Recognition of an XRE family transcriptional regulator by a nanobody

The target, an XRE family transcriptional regulator from Actinomycetes: MTNHPAVEQVASEVRAAMARKRKTANDLASVLKMSPHTAGSRLNAKVPFNVVEIDVIARWLDVDPATLLPSMQALAPSSPAGAA

The starting binder, a 120-residue nanobody: QVQLVESGGGLVQPGGSLRLSCAASGFTLSSHLSSWVRQAPGEGFEWVSSIFPSGSTLDGDSAKGRFTTSRDDAKNTLYLQMSNLQPEDTGVYYCATVDGGYIVFVFQSWGQGTQVTVSS

The site is largely helical and nonpolar. It includes target V51, I54, P65, L69, M72 and L75, alongside charged D55 and R59 and loop residues around P48 and P77. The binder's CDR1 touches target V51, its CDR2 covers the D55 and P65 region, and its CDR3 reaches both V51 and L75. Its framework meets the target from M72 onward. Numbering runs sequentially along each chain and follows no antibody scheme.

All structures and binding changes are computed predictions, not measurements. Each variant is made from the best design so far and compared with it.

1. Once G100→A and F107→P are in place, the binder is predicted to hold the target more loosely. In CDR3, A100 gains a backbone hydrogen bond with target V51, but proline gives up the packing of the F107 ring against target L75, A76 and P77. That loss probably outweighs the gain, and the starting design stays.

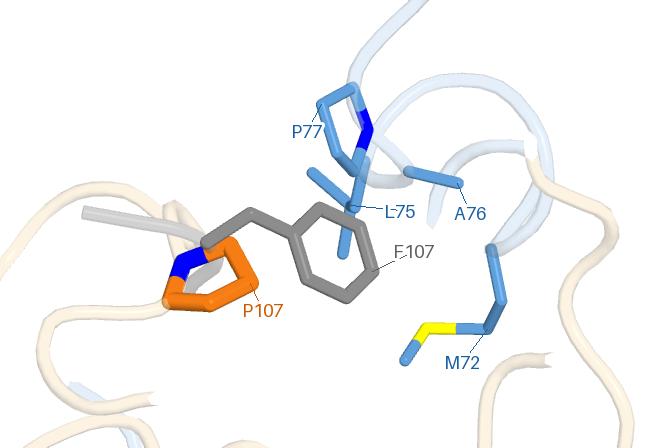
F107→P beside target M72, L75, A76 and P77, with the old side chain gray, the new one orange and target residues blue. The close-ups each come from a single predicted structure, whose polar contacts are dashed; the description keeps to bonds found in a majority of the models.

2. The sequence containing S31→Y and F52→H is predicted to bind far more loosely and is discarded. S31 in CDR1 only grazes the target, whereas F52 in CDR2 lies against target I54, D55, P65 and L69. The variant cannot be placed reliably on the target. Polar histidine may suit that mostly nonpolar patch poorly, though either substitution could be responsible.

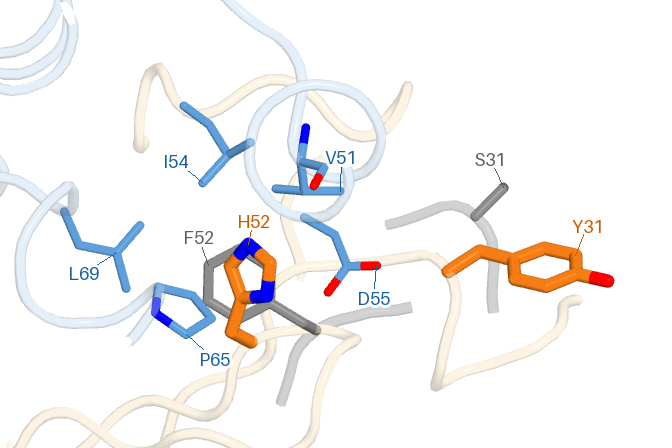
F52→H and S31→Y with target V51, I54, D55, P65 and L69.

3. The binder with S54→R and G101→N is expected to underperform the best design so far and is dropped. S54 in CDR2 hydrogen-bonds to target D55; arginine adds a salt bridge there but brings its positive charge close to target R59. In CDR3, asparagine loses the backbone hydrogen bond that G101 makes with target V51. Repulsion, the lost bond or both may explain the decline.

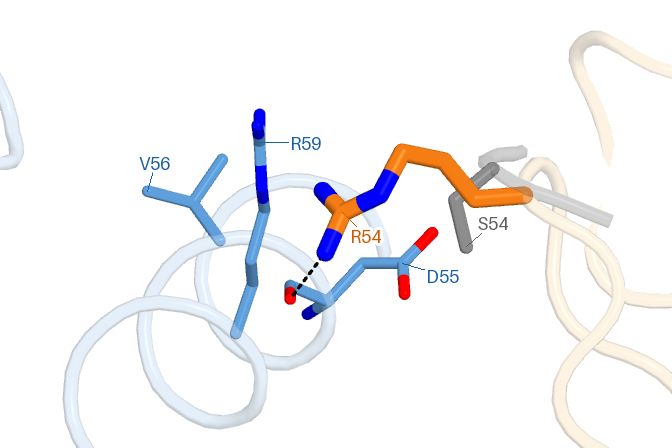
S54→R with target D55, V56 and R59.

4. Once H32→M and F52→R are introduced, predicted binding is far weaker, and neither is kept. H32 in CDR1 only brushes target V51. No dependable complex emerges, but suspicion falls on binder position 52, where a flexible, charged side chain replaces a well-packed ring.

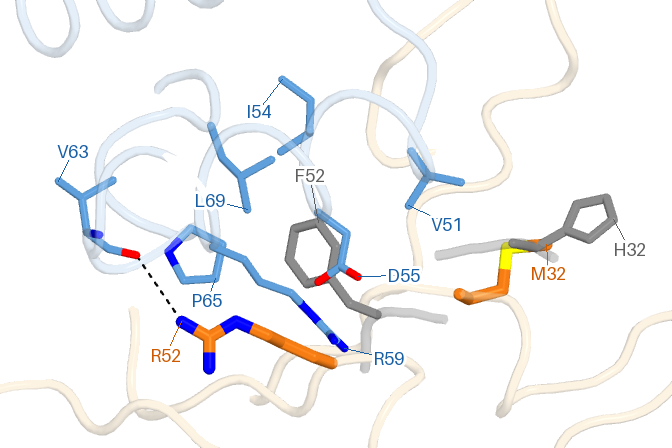
F52→R and H32→M with target V51, I54, D55, R59, P65 and L69.

5. The sequence containing L33→P and G101→T is computed to bind far more loosely and is set aside. Both original residues engage target V51, L33 by packing from CDR1 and G101 through its backbone. Proline and threonine restrict backbone shape and might distort these loops, but the modelled arrangement is too uncertain to show it.

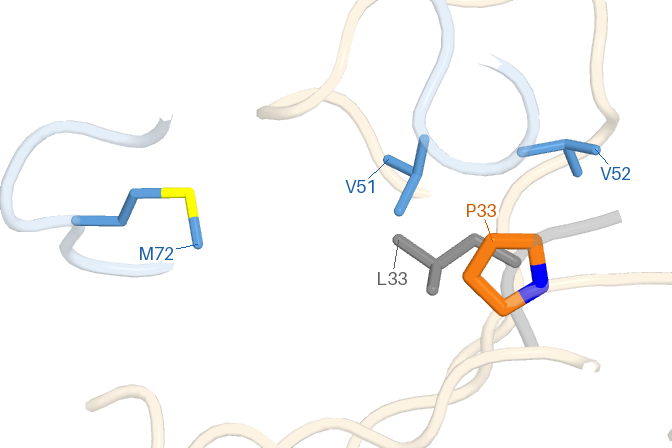
L33→P with target V51, V52 and M72.

6. The binder with L33→I and F105→G is predicted to fall far short of the best design so far, which stands. Isoleucine moves the branch point of a side chain that rests on target V51. F105 has no persistent target contact, although glycine there might loosen CDR3. Without a trustworthy structure, the cause remains open.

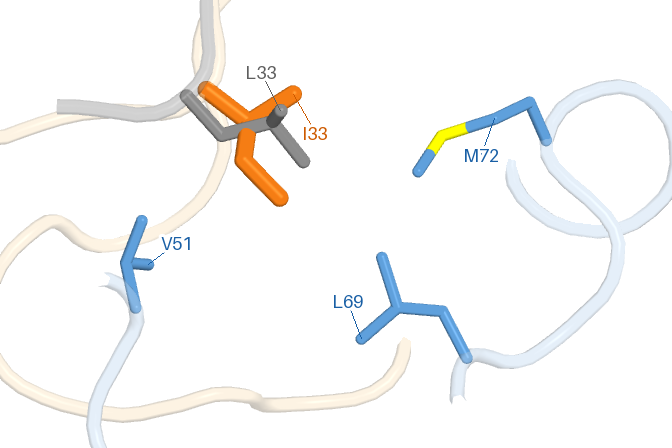
L33→I with target V51, L69 and M72.

7. With L33→W and S54→N in place, the binder is expected to bind far more loosely, and the pair is rejected. Tryptophan may be too bulky beside target V51, and asparagine may disturb the hydrogen bonding of serine to target D55. Both ideas are conjecture, since this variant also finds no convincing position on the target.

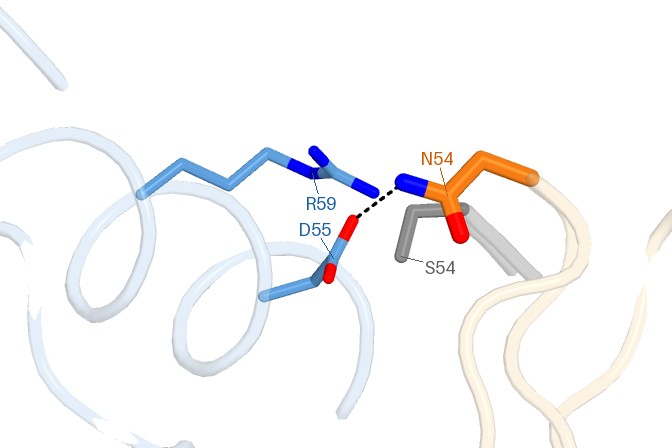
S54→N with target D55 and R59.

8. The sequence containing S56→L and L58→M is predicted to bind far more tightly and becomes the best design so far. In CDR2, S56 scarcely reaches target P65, while leucine packs against it. Methionine retains the contacts of L58 with target A66 and M72 and extends to P65 and L69. Binder S54 now also leans on target R59, while binder F52 leaves target L69. Fuller coverage of the nonpolar surface around P65 is a plausible cause, with credit belonging to the pair.

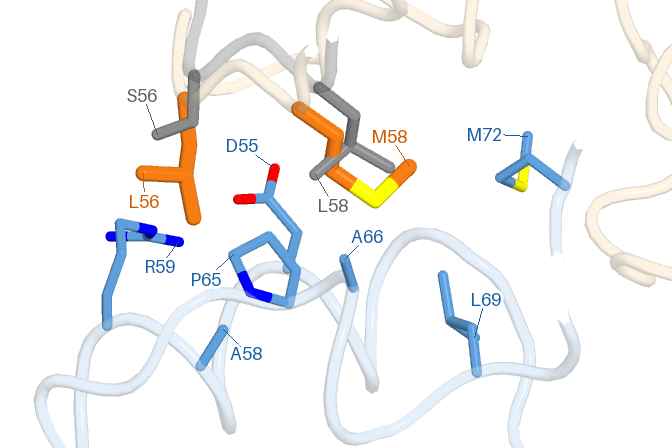
L58→M and S56→L with target R59, P65, A66, L69 and M72.

9. The binder with L33→Y and L56→N greatly underperforms the best design so far in predicted binding and is not kept. Tyrosine still touches target V51 and adds M72, and asparagine still touches target P65. However, binder G101 loses its backbone bond to target V51, and binder Y102 leaves target P48. The larger ring may displace CDR3, and an amide is probably a poorer partner than leucine for a proline ring.

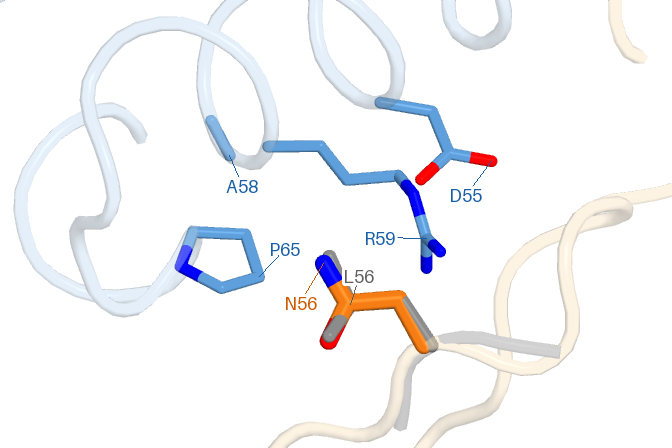
L56→N with target D55, A58, R59 and P65.

10. Once F52→Y and F107→Y are made, modelled binding is far looser, so both phenylalanines stay. Y52 keeps the old contacts and adds target V51, whereas Y107 loses target L75 and A76, holding only P77. The binder shifts, and its backbone bond to target V51 passes from G101 to G100. The added hydroxyls may be hard to accommodate against nonpolar surfaces.

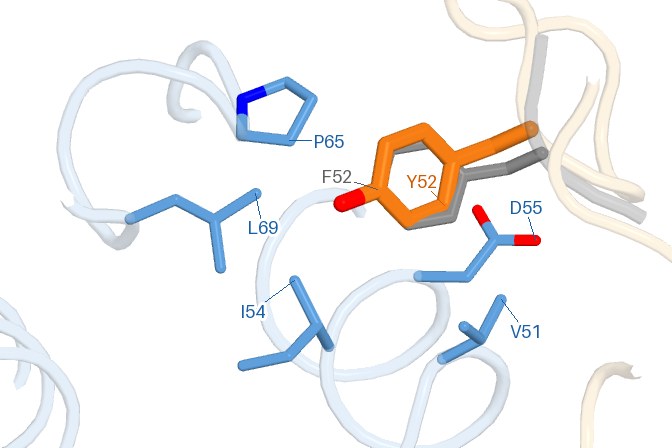
F52→Y with target V51, I54, D55, P65 and L69.

11. The sequence containing I103→S and V106→Q is expected to bind more tightly, and both substitutions are carried forward. In CDR3, position 103 trades target L69 for P48, and position 106 releases target M72 and L75. Meanwhile binder P53 and V98 close on target V51, and G100 takes over the backbone bond from G101. Replacing hydrophobic residues with polar ones may help here by letting the loop settle differently.

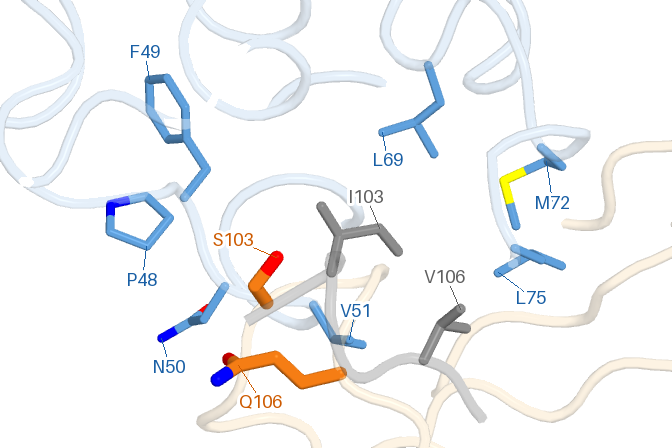
I103→S and V106→Q with target P48, V51, L69, M72 and L75.

12. The binder with M58→A and F105→L is predicted to outbind the best design so far and replaces it. Alanine keeps target P65 and A66 but withdraws from L69 and M72, while the binder's framework W47 gains target A66 and L69. The smaller side chain may make room for that tryptophan. In CDR3, position 105 moves from target A6 and V10 to H4, and framework E46 gains target P77. The two substitutions' contributions cannot be separated.

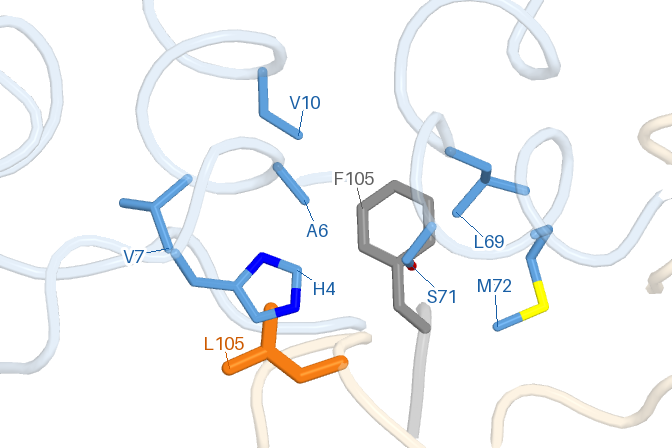
F105→L with target H4, A6, V7 and V10.

13. Once P53→D and Y102→F are introduced, the binder is computed to bind more loosely, and both are dropped. Aspartate in CDR2 abandons the packing of proline on target V51 and lies near target D55, which is also acidic. Binder A58 loses target A66 as well. In CDR3, position 102 keeps its backbone bond to target V51 with either ring, making P53→D the likelier cause.

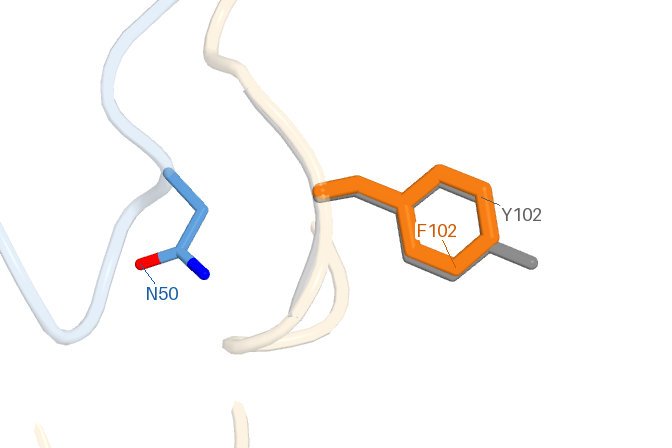
Y102→F with target N50.

14. The sequence containing G100→F and F107→L is predicted to bind far more loosely and is discarded. G100 bonds backbone to backbone with target V51 and V52; phenylalanine merely rests on V51, perhaps because its bulk prevents a close approach. Leucine at binder position 107 fails to maintain the ring's contacts with target M72 and L75, so two parts of CDR3 lose their hold together.

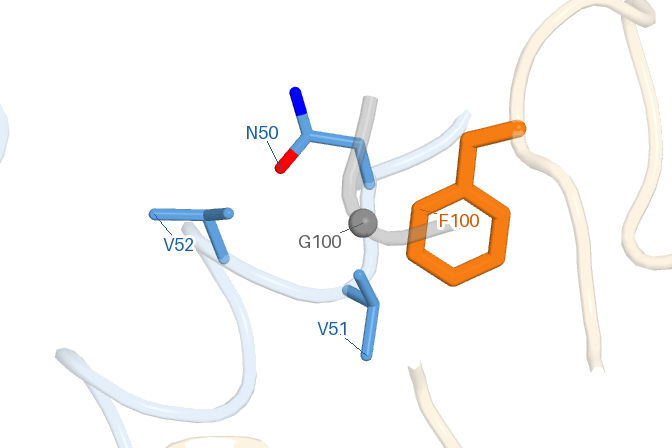
G100→F with target N50, V51 and V52, the old binder superimposed on the new pose.

15. The binder with S54→D and T57→S is expected to trail the best design so far by a wide margin and is rejected. S54 hydrogen-bonds to target D55 and R59. Aspartate forms a salt bridge with R59 but loses the bonding to D55 and confronts its negative charge. Binder position 57 only skims target P65 either way. A small neutral hydroxyl seems to serve these opposite charges better than a charge of either sign.

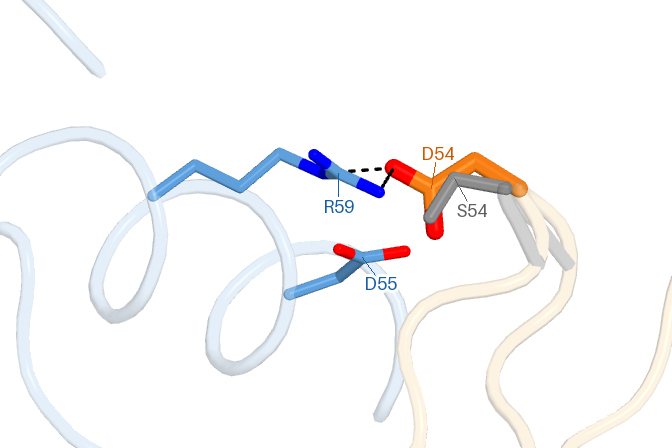
S54→D with target D55 and R59, the old binder superimposed on the new pose.

16. With H32→K and L56→Y in place, predicted binding is far weaker, and neither is retained. Lysine makes no lasting contact where histidine brushed target V51, while tyrosine keeps target P65 and reaches D64. The binder moves, and its W47 regains a backbone bond to target Q73 but loses A66 and L69. The wider local contact may come at the expense of framework packing.

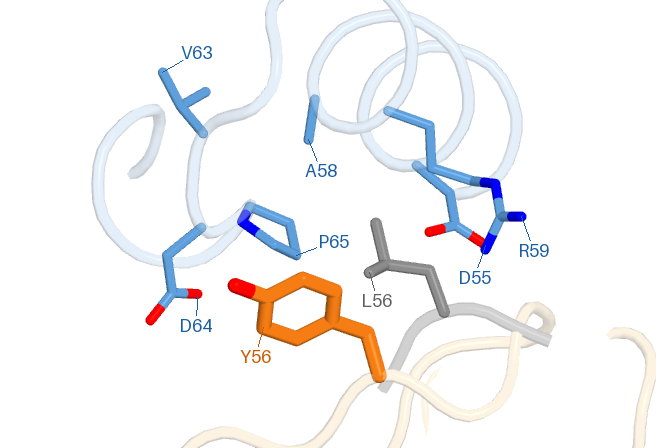
L56→Y with target D55, R59, D64 and P65.

17. The sequence containing H32→Y and S35→K is computed to bind far more loosely and is set aside. In CDR1, tyrosine has no stable target contact, while lysine presses on target M72, which serine hardly reached. The binder again shifts, its W47 leaving target A66 and L69 and its E46 leaving target P77. A long, charged side chain probably fits poorly against this nonpolar surface.

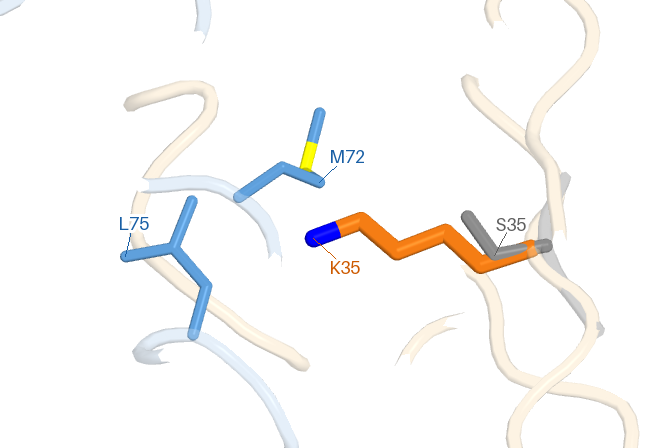
S35→K with target M72 and L75, the old binder superimposed on the new pose.

The best design overall is variant 12, which differs from the start by S56→L, L58→A, I103→S, F105→L and V106→Q. It is predicted to bind far more tightly than the starting design, and its interface is modelled with confidence.

Its sequence: QVQLVESGGGLVQPGGSLRLSCAASGFTLSSHLSSWVRQAPGEGFEWVSSIFPSGLTADGDSAKGRFTTSRDDAKNTLYLQMSNLQPEDTGVYYCATVDGGYSVLQFQSWGQGTQVTVSS

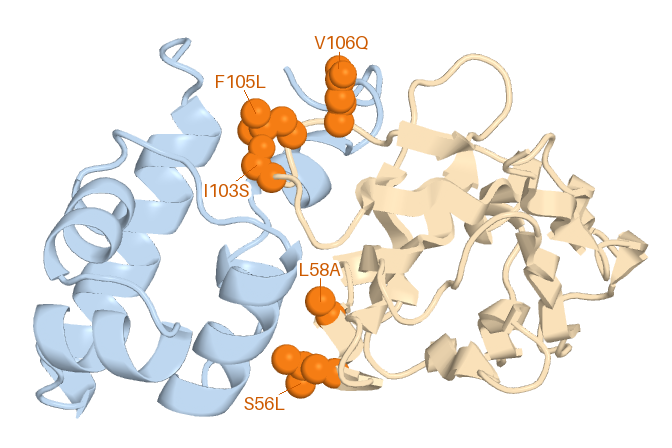
The final complex, with the target pale blue, the binder pale orange and side chains that differ from the start as orange spheres.

The predictions favor a binder that covers the target's nonpolar surface from P65 to L75 with well-fitted hydrophobic side chains: phenylalanine at binder positions 52 and 107, leucine at 56 and the framework tryptophan at 47, with a small alanine at 58. Around target V51, they favor packing from binder L33, P53 and V98, and a CDR3 backbone free to hydrogen-bond through G100 and Y102. That loop does well with polar residues at 103 and 106 and leucine at 105. Facing target D55 and R59, the preferred residue is serine at binder position 54.

The predictions disfavor charge at binder positions 35, 53 and 54, polar replacements at 52, substitution of L33 or F107, and side chains in place of G100 or G101. Because every variant pairs two substitutions, these preferences are inferences from outcomes and contacts together.